The nanobody covers a patch of the LppP/LprE family lipoprotein from Corynebacterium where β-strands and neighbouring loops present mainly aromatic and aliphatic side chains. All structures and binding outcomes described here are computed predictions, and none comes from an experiment.

Target sequence: MDALEPPSVPGMYWSYEGDSNYDPCADLSYALLVQQPQGNAQFGTQMLFFHKGEYIGIDSTHPQQVMDIEDHGNRLVVTYKNWEALEESGLPNAAAPDFTATVTFFWDNQANQLGTEGEFPNQGL

Starting nanobody (VHH): QVQLQESGGGVVGPGGSLRLACAFSGRTSGILAMAWFRQTPGEERDFVAAILTFEPIASYGDFVEGRFTITRDNAKNTVNLQMNFLKPEDTADYYCAASDDFKDPRLADYWGQGTQVTVSS

In silico complex, binder last:
């Protein structure tokens, strides 16, 4: 389980602003941290995950921006901005909605740990 | 149930510093965050700072402007608020608080009795 680190940009910090489905009875729930202060398109995020109310870790050790979280009960379908793909495209930031990646999180009862489906973007950052 | 006791309040001149401490004891299982709030007479409580119990992640109210720092001391079971560059408008009763939920970071489930901070010229 990877430890949460401060945002890499000096002067930035993680802030909890109320985005969560925390449930001490659920196999999987989350709380979302956002980078502060925001400006110049600095919108980094970090998800915290819980199993039956107990903290079990973070979503990614690489910089990520969560764009959307779909709660399907025992699965969380998370859409991330793909900064590397946007950068490689040469297109302006206005094209950002076209460059995303989806990772689904679930509680793996057989492994007794957080499971994932899909590939995280931004692995070179 | 968790029990909270504040200390460290007092009187200080503008620009001064104070360090508040909150000792927590009793049932701490399920507590996700510890926080400080403040209140002046006739007003609602204002959120000052919060820190998670399982990671050292803190958040601050807008008026703090980098002047305060919340920390945990796990060896002493305390949560501390270092307050620097104090202004007269920081005069208030400061309350330690705890939460067992992520519903609203500005709401807390358990409260201490408060400690007075007075900043006077």

Residues are numbered sequentially along each chain, without an antibody numbering scheme. Initially, the binder's CDR1 meets target Tyr22 through Leu32. In CDR2, Phe54, Glu55 and Ile57 together cover target Leu4, Trp14, Leu48, Phe50 and Tyr55, while CDR3 contributes Phe102 and Pro105 around target Tyr16. Every mutation is made in the binder, on the best design so far.

## Mutant 1: Glu55Met and Phe102Tyr

Glu55 lies against target Leu4 and Tyr55, hydrogen bonding to the latter. Phe102 sits among target Tyr16, Tyr22, Ala31 and Phe50, its backbone bonded to Tyr16. Together, Glu55Met and Phe102Tyr produce a predicted loss in binding and are discarded. The mutant cannot be placed reliably on the target; either the missing carboxylate or the added hydroxyl could be responsible.

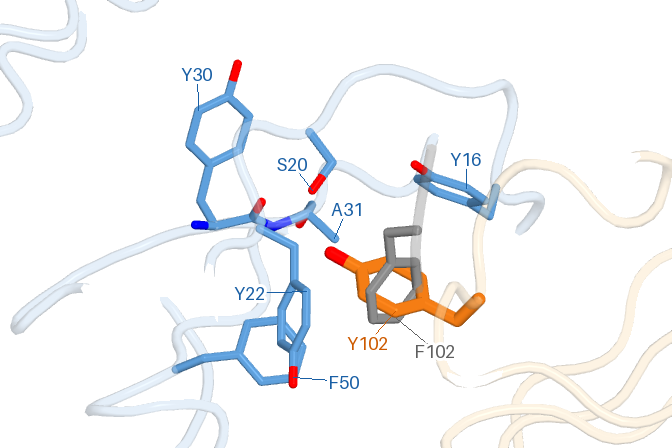
Phe102Tyr is overlaid on the earlier pose, with the old side chain gray, the new one orange and target residues, including Tyr16, Tyr22, Ala31 and Phe50, blue. The close-ups each come from a single predicted structure, whose polar contacts are dashed; the description keeps to bonds found in a majority of the models.

## Mutant 2: Glu55Pro

Glu55Pro alone replaces the glutamate bonded to target Tyr55. For this mutant, the interface is predicted to bind far worse, and glutamate stays. No dependable pose emerges, but proline cannot make that side-chain hydrogen bond and may also distort CDR2.

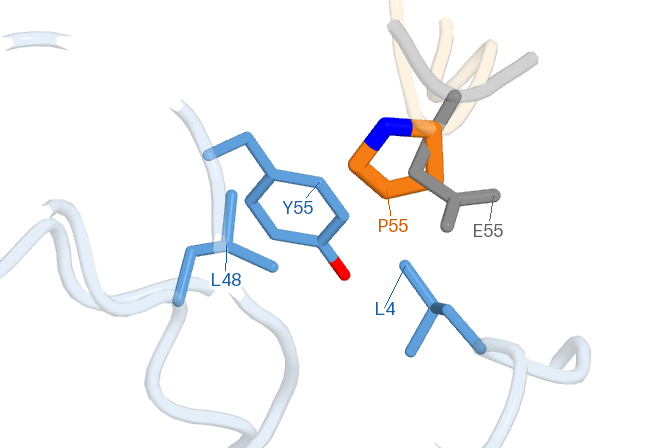
Glu55Pro is overlaid on the earlier pose beside target Leu4, Leu48 and Tyr55.

## Mutant 3: Asp100Phe and Phe102Tyr

In CDR3, Asp100 only grazes target Tyr22, one of the rings surrounding binder Phe102. Asp100Phe with Phe102Tyr yields a binder expected to grip less firmly, so neither is kept. Its placement is uncertain. A second loss involving Tyr102 suggests that a hydroxyl is unwelcome there, although neither mutant isolates it.

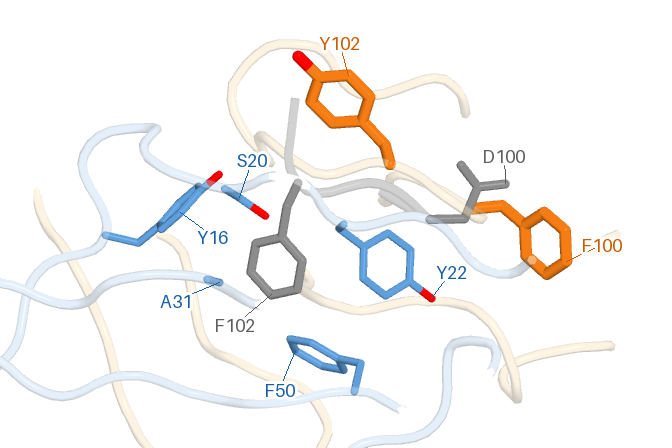
Phe102Tyr and Asp100Phe are overlaid on the earlier pose near target Tyr16, Tyr22 and Phe50.

## Mutant 4: Ala33Gly and Ser99Leu

Neither Ala33 in CDR1 nor Ser99 in CDR3 contacts the target consistently. Introducing Ala33Gly and Ser99Leu lowers predicted binding, and the starting design stands. With no reliable pose, contacts cannot explain the loss; flexibility from glycine or bulk from leucine might unsettle the loops.

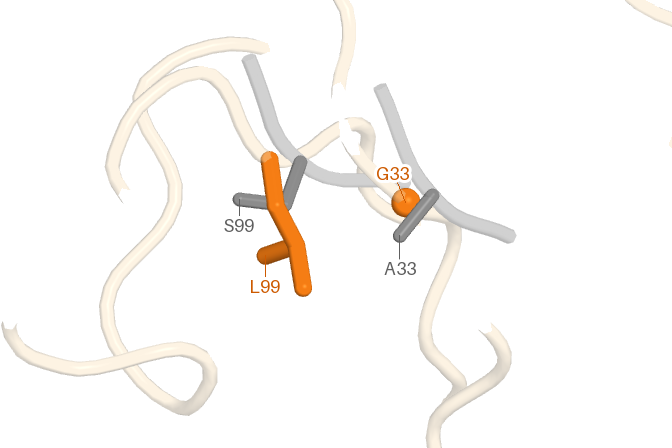
Ala33Gly and Ser99Leu are shown with no target residue close enough to draw.

## Mutant 5: Ile57Val and Asp104Phe

Ile57 rests on target Leu4 and Trp14, whereas Asp104 in CDR3 has no stable partner. With Ile57Val and Asp104Phe, the modelled interface binds better, and both are carried forward.

Val57 now meets target Trp14 and Leu33, and Phe104 takes over from Pro105 against target Tyr16. Binder Ser59 gains a hydrogen bond to that tyrosine's backbone, while Asp101 and Phe102 reach target Tyr22 and Ser20, respectively. Pairing two aromatic rings plausibly helps, but the smaller valine may contribute too.

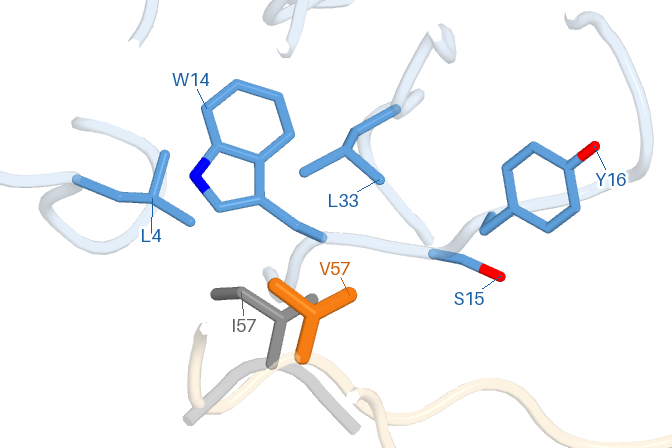
Ile57Val is shown with target Leu4, Trp14, Tyr16 and Leu33.

## Mutant 6: Pro56Asp and Pro105Glu

Pro56 in CDR2 makes no lasting contact, and Pro105 now only brushes target Glu17 and Gly18. Pro56Asp with Pro105Glu yields a binder predicted to grip more firmly, which becomes the best design so far.

Asp56 still lacks a partner, Glu105 scarcely reaches target Tyr16, and the contacts just gained by Ser59, Asp101 and Phe102 disappear. The contacts therefore do not explain the gain; removing prolines may let the loops settle more comfortably.

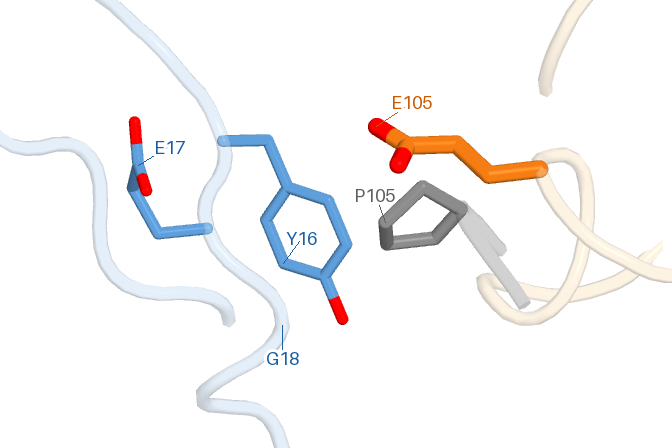
Pro105Glu is shown beside target Tyr16, Glu17 and Gly18.

## Mutant 7: Leu32Val and Glu55Met

Leu32 leans on target Tyr22, and Glu55 at this stage hydrogen bonds to both target Tyr55 and the backbone of target Leu4. Leu32Val and Glu55Met produce a large predicted loss in binding and are dropped.

Val32 retains its partner, and Phe102 regains a backbone bond to target Tyr16. Met55 lies against target Leu4, Leu48 and Tyr55 but makes neither of the glutamate's hydrogen bonds. Nonpolar contact seems a poor substitute for them, though shortening residue 32 may also matter.

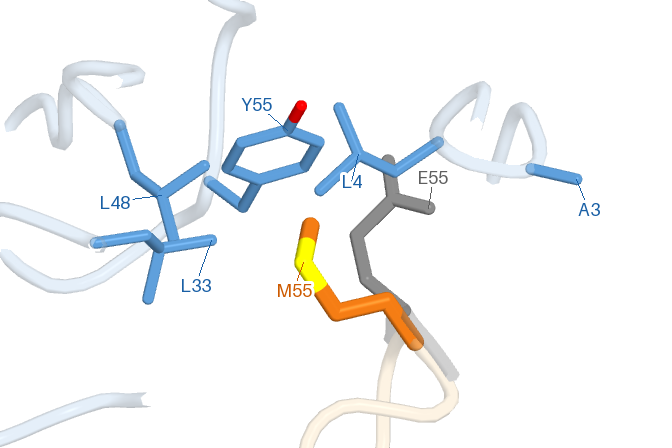
Glu55Met is shown among target Leu4, Leu48 and Tyr55.

## Mutant 8: Leu32Ile and Leu107Met

Leu32Ile reshapes the side chain touching target Tyr22, while Leu107Met alters a CDR3 residue with no persistent contact. For this mutant, the interface is computed to bind better, and both mutations are retained. Ile32 still meets target Tyr22 and Met107 remains unengaged, so the contacts leave the gain unexplained. A subtle change in fit or loop support is possible.

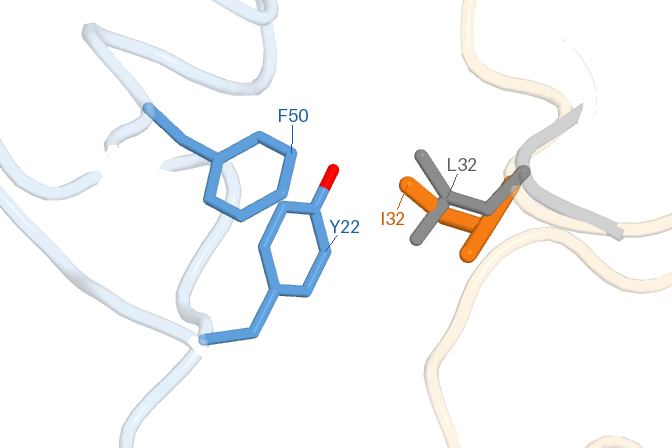
Leu32Ile is shown with target Tyr22 and Phe50.

## Mutant 9: Leu52Tyr and Phe102Ile

Leu52 in CDR2 lightly touches target Leu48, and Phe102 occupies the site lined by target Tyr16, Tyr22, Ala31 and Phe50. Leu52Tyr with Phe102Ile yields a far weaker predicted grip and is set aside. No trustworthy pose is obtained. Branched isoleucine may fit these aromatic surroundings less well than a flat ring, or Tyr52 may crowd the interface.

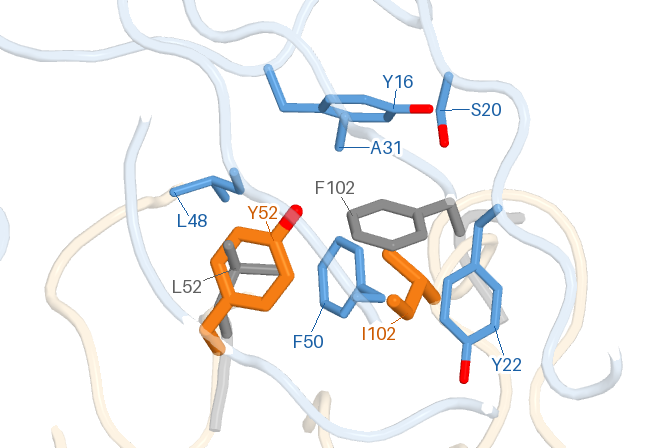
Phe102Ile and Leu52Tyr are overlaid on the earlier pose near target Tyr16, Tyr22, Leu48 and Phe50.

## Mutant 10: Phe102Tyr and Phe104Tyr

Both phenylalanines contact target Tyr16. Adding a hydroxyl to each, through Phe102Tyr and Phe104Tyr, produces a large loss in computed binding, and neither is adopted. The binding geometry is unresolved. Burying a hydroxyl without a partner is costly, which would fit every Tyr102 mutant, but Tyr104 may share the responsibility.

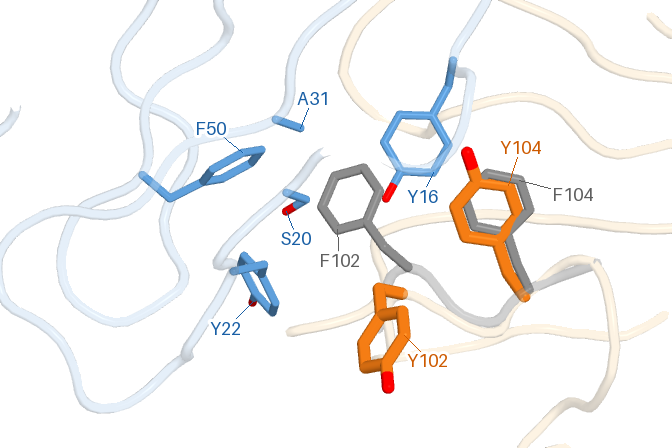
Phe102Tyr and Phe104Tyr are overlaid on the earlier pose with target Tyr16, Tyr22, Ala31 and Phe50.

## Mutant 11: Ala58Tyr

Ala58 in CDR2 makes only marginal contact with target Trp14. For the Ala58Tyr mutant, the interface is predicted to bind better, making it the best design so far.

Tyr58 lies against target Tyr13 and forms backbone-to-backbone hydrogen bonds with target Trp14 and Tyr16. The binder's framework Tyr60 also reaches target Tyr13, and Ser59 and Phe102 recover their bonds to target Tyr16. Alanine has the same backbone groups, so the ring probably acts by holding CDR2 where it can pair with the target strand.

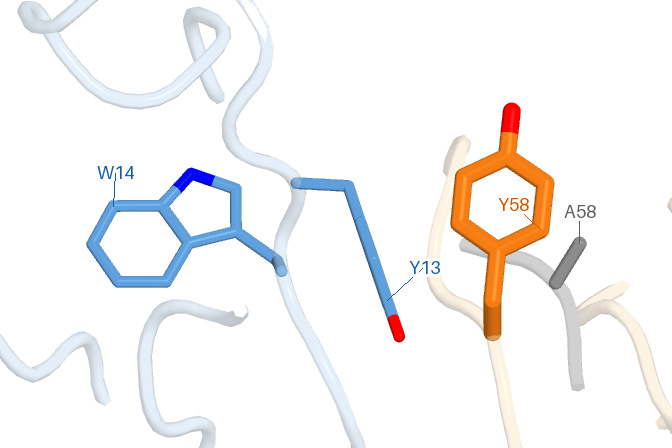
Ala58Tyr is shown beside target Tyr13 and Trp14.

## Mutant 12: Tyr58Gln and Phe104Arg

Tyr58 and Phe104 rest on target Tyr13 and Tyr16, respectively. Tyr58Gln with Phe104Arg yields a binder expected to hold far less firmly, so both rings stay. The mutant has no well-defined pose. Flexible polar side chains probably replace the aromatic packing poorly, though their separate costs are unknown.

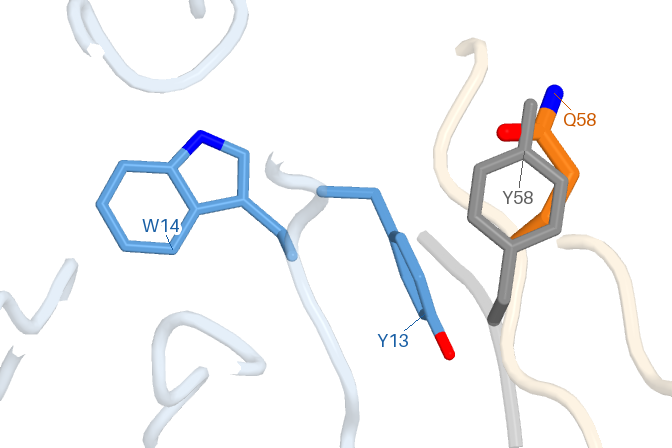
Tyr58Gln is shown with target Tyr13 and Trp14.

## Mutant 13: Phe54Tyr and Val57Ile

Phe54 contacts target Leu48, Phe50 and Tyr55, while Val57 contacts target Trp14, Tyr16 and Leu33. Introduced together, Phe54Tyr and the reversion Val57Ile sharply reduce predicted binding and are rejected.

Tyr54 loses target Leu48, Ile57 trades target Tyr16 for Leu4, and binder Glu55 loses both its packing and its hydrogen bond with target Tyr55. Either small enlargement may displace CDR2 enough to disturb this neighbour.

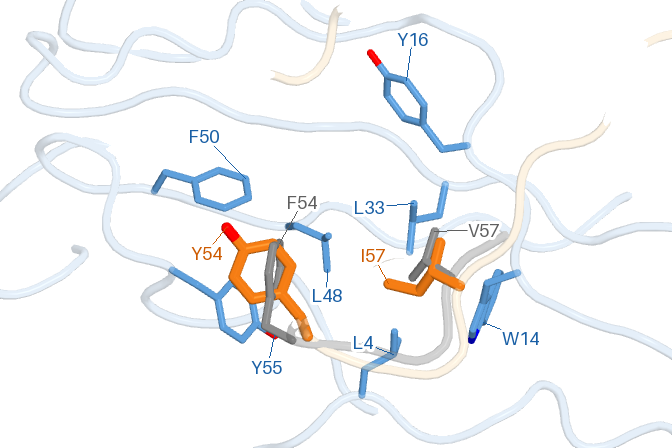
Val57Ile and Phe54Tyr are shown with target Leu4, Trp14, Leu33, Leu48, Phe50 and Tyr55.

## Mutant 14: Ser59Leu and Phe104Ile

Ser59 hydrogen bonds to the backbone of target Tyr16, the residue against which Phe104 lies. With Ser59Leu and Phe104Ile, the modelled interface binds far worse, and neither is kept.

Leu59 touches target Tyr16 without the bond, and Ile104 has no stable contact. Val57 gains target Ser15, but Tyr60 and Phe102 lose target Tyr13 and Ser20, respectively. The loss probably reflects weakening of both the polar and the aromatic hold on target Tyr16.

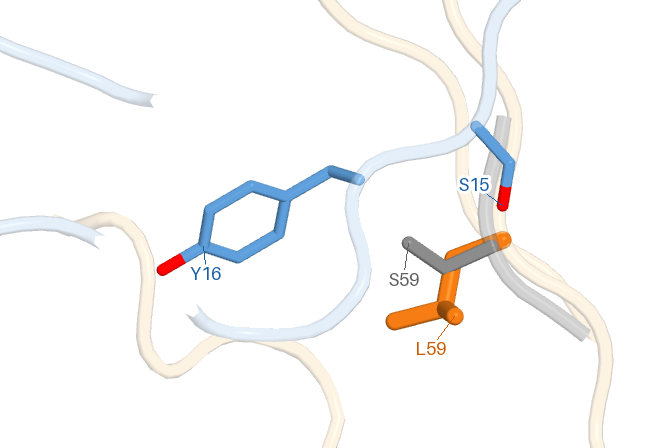
Ser59Leu is shown beside target Ser15 and Tyr16.

## Mutant 15: Glu55Tyr and Tyr58Leu

Glu55 engages target Leu4 and Tyr55, while Tyr58 covers target Tyr13 and pairs with the strand. Glu55Tyr with Tyr58Leu yields a binder predicted to grip less firmly, and it is not pursued.

The binder's new Tyr55 hydrogen bonds to target Tyr55 and the target Leu4 backbone, and also reaches target Leu48. Leu58 preserves its predecessor's contacts and adds a backbone bond to target Ser15. These contacts do not account for the loss, a reminder that more contacts need not mean a better fit.

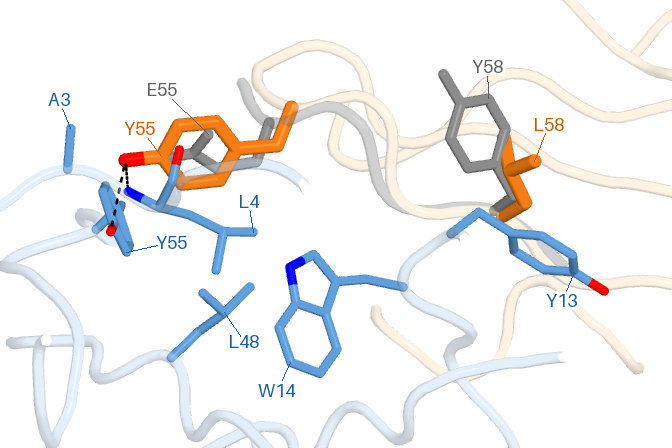
Glu55Tyr and Tyr58Leu are shown with target Leu4, Tyr13, Trp14, Leu48 and Tyr55.

## Mutant 16: Tyr58Trp and Asp100Pro

Tyr58 sits against target Tyr13, and Asp100 skims target Tyr22. Tyr58Trp and Asp100Pro produce a loss in predicted binding and are discarded. Both new residues keep the old contacts, but Phe102 loses its backbone bond to target Tyr16. Proline may constrain CDR3 unfavorably, although a cost from the larger tryptophan cannot be excluded.

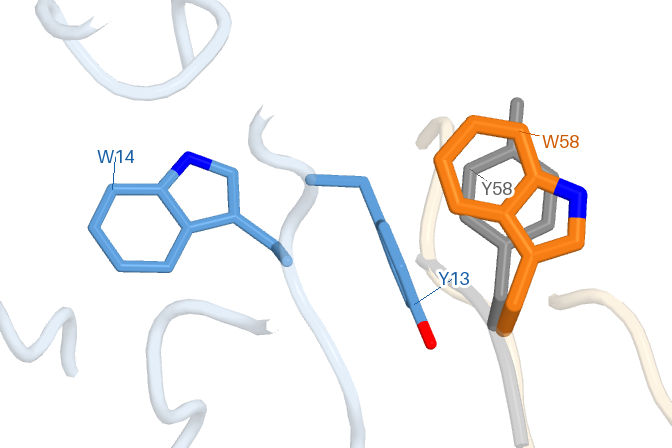
Tyr58Trp is shown against target Tyr13 and Trp14.

## Mutant 17: Tyr58Asn

Tyr58Asn alone removes the ring that meets target Tyr13. For this mutant, the interface is computed to bind worse, and tyrosine is retained.

Asn58 merely grazes target Trp14. The strand pairing disappears, as do the Tyr60 contact with target Tyr13 and the bonds from Ser59 and Phe102 to target Tyr16. This reverses the gains of Ala58Tyr, supporting the inference that side-chain packing here stabilizes the surrounding hydrogen bonds.

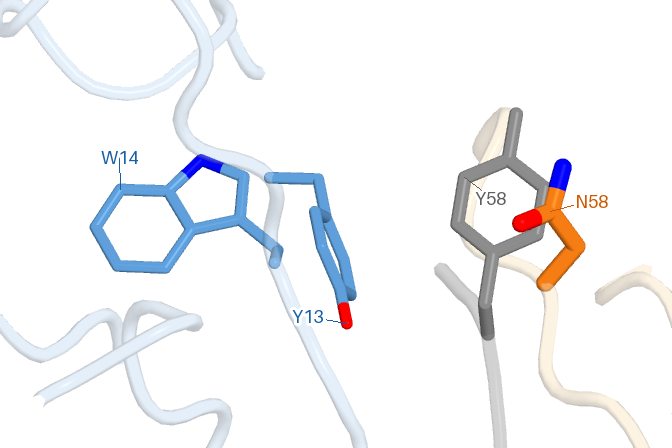
Tyr58Asn is shown near target Tyr13 and Trp14.

## What the target asks of a binder

The best design overall is mutant 11, which carries Leu32Ile, Pro56Asp, Ile57Val, Ala58Tyr, Asp104Phe, Pro105Glu and Leu107Met. Its interface is modelled with confidence, and it is predicted to bind far better than the starting nanobody.

Final sequence: QVQLQESGGGVVGPGGSLRLACAFSGRTSGIIAMAWFRQTPGEERDFVAAILTFEDVYSYGDFVEGRFTITRDNAKNTVNLQMNFLKPEDTADYYCAASDDFKFERMADYWGQGTQVTVSS

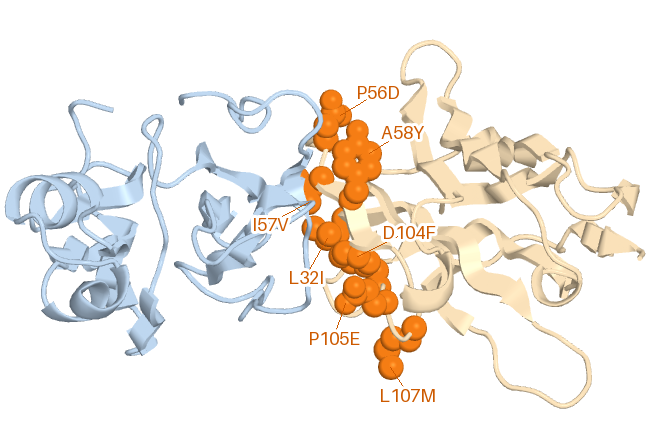
The whole final complex is shown with the target pale blue, the binder pale orange and the side chains that differ from the start as orange spheres.

The predictions favor a CDR2 that pairs its backbone with target Trp14 and Tyr16, supported by a large side chain at binder position 58 against target Tyr13. Tyrosine does best among the residues tried. Leucine and tryptophan preserve the pairing, albeit in less favorable double mutants, whereas alanine and asparagine do not. Alongside it, the preferred binder has Ser59 as a small hydrogen-bonding residue, Tyr60 on target Tyr13, a compact Val57, Phe54 on the hydrophobic patch at target Leu48 and Phe50, and Glu55 bonded to target Tyr55.

Elsewhere, the predictions favor phenylalanines at binder positions 102 and 104 around target Tyr16, and an aliphatic residue such as Ile32 against target Tyr22. They disfavor proline at 55 and asparagine at 58, each tested alone. On the less direct evidence of paired mutations, they also argue against methionine at 55, leucine at 59, added hydroxyls at 54, 102 or 104, and non-aromatic replacements for either CDR3 phenylalanine.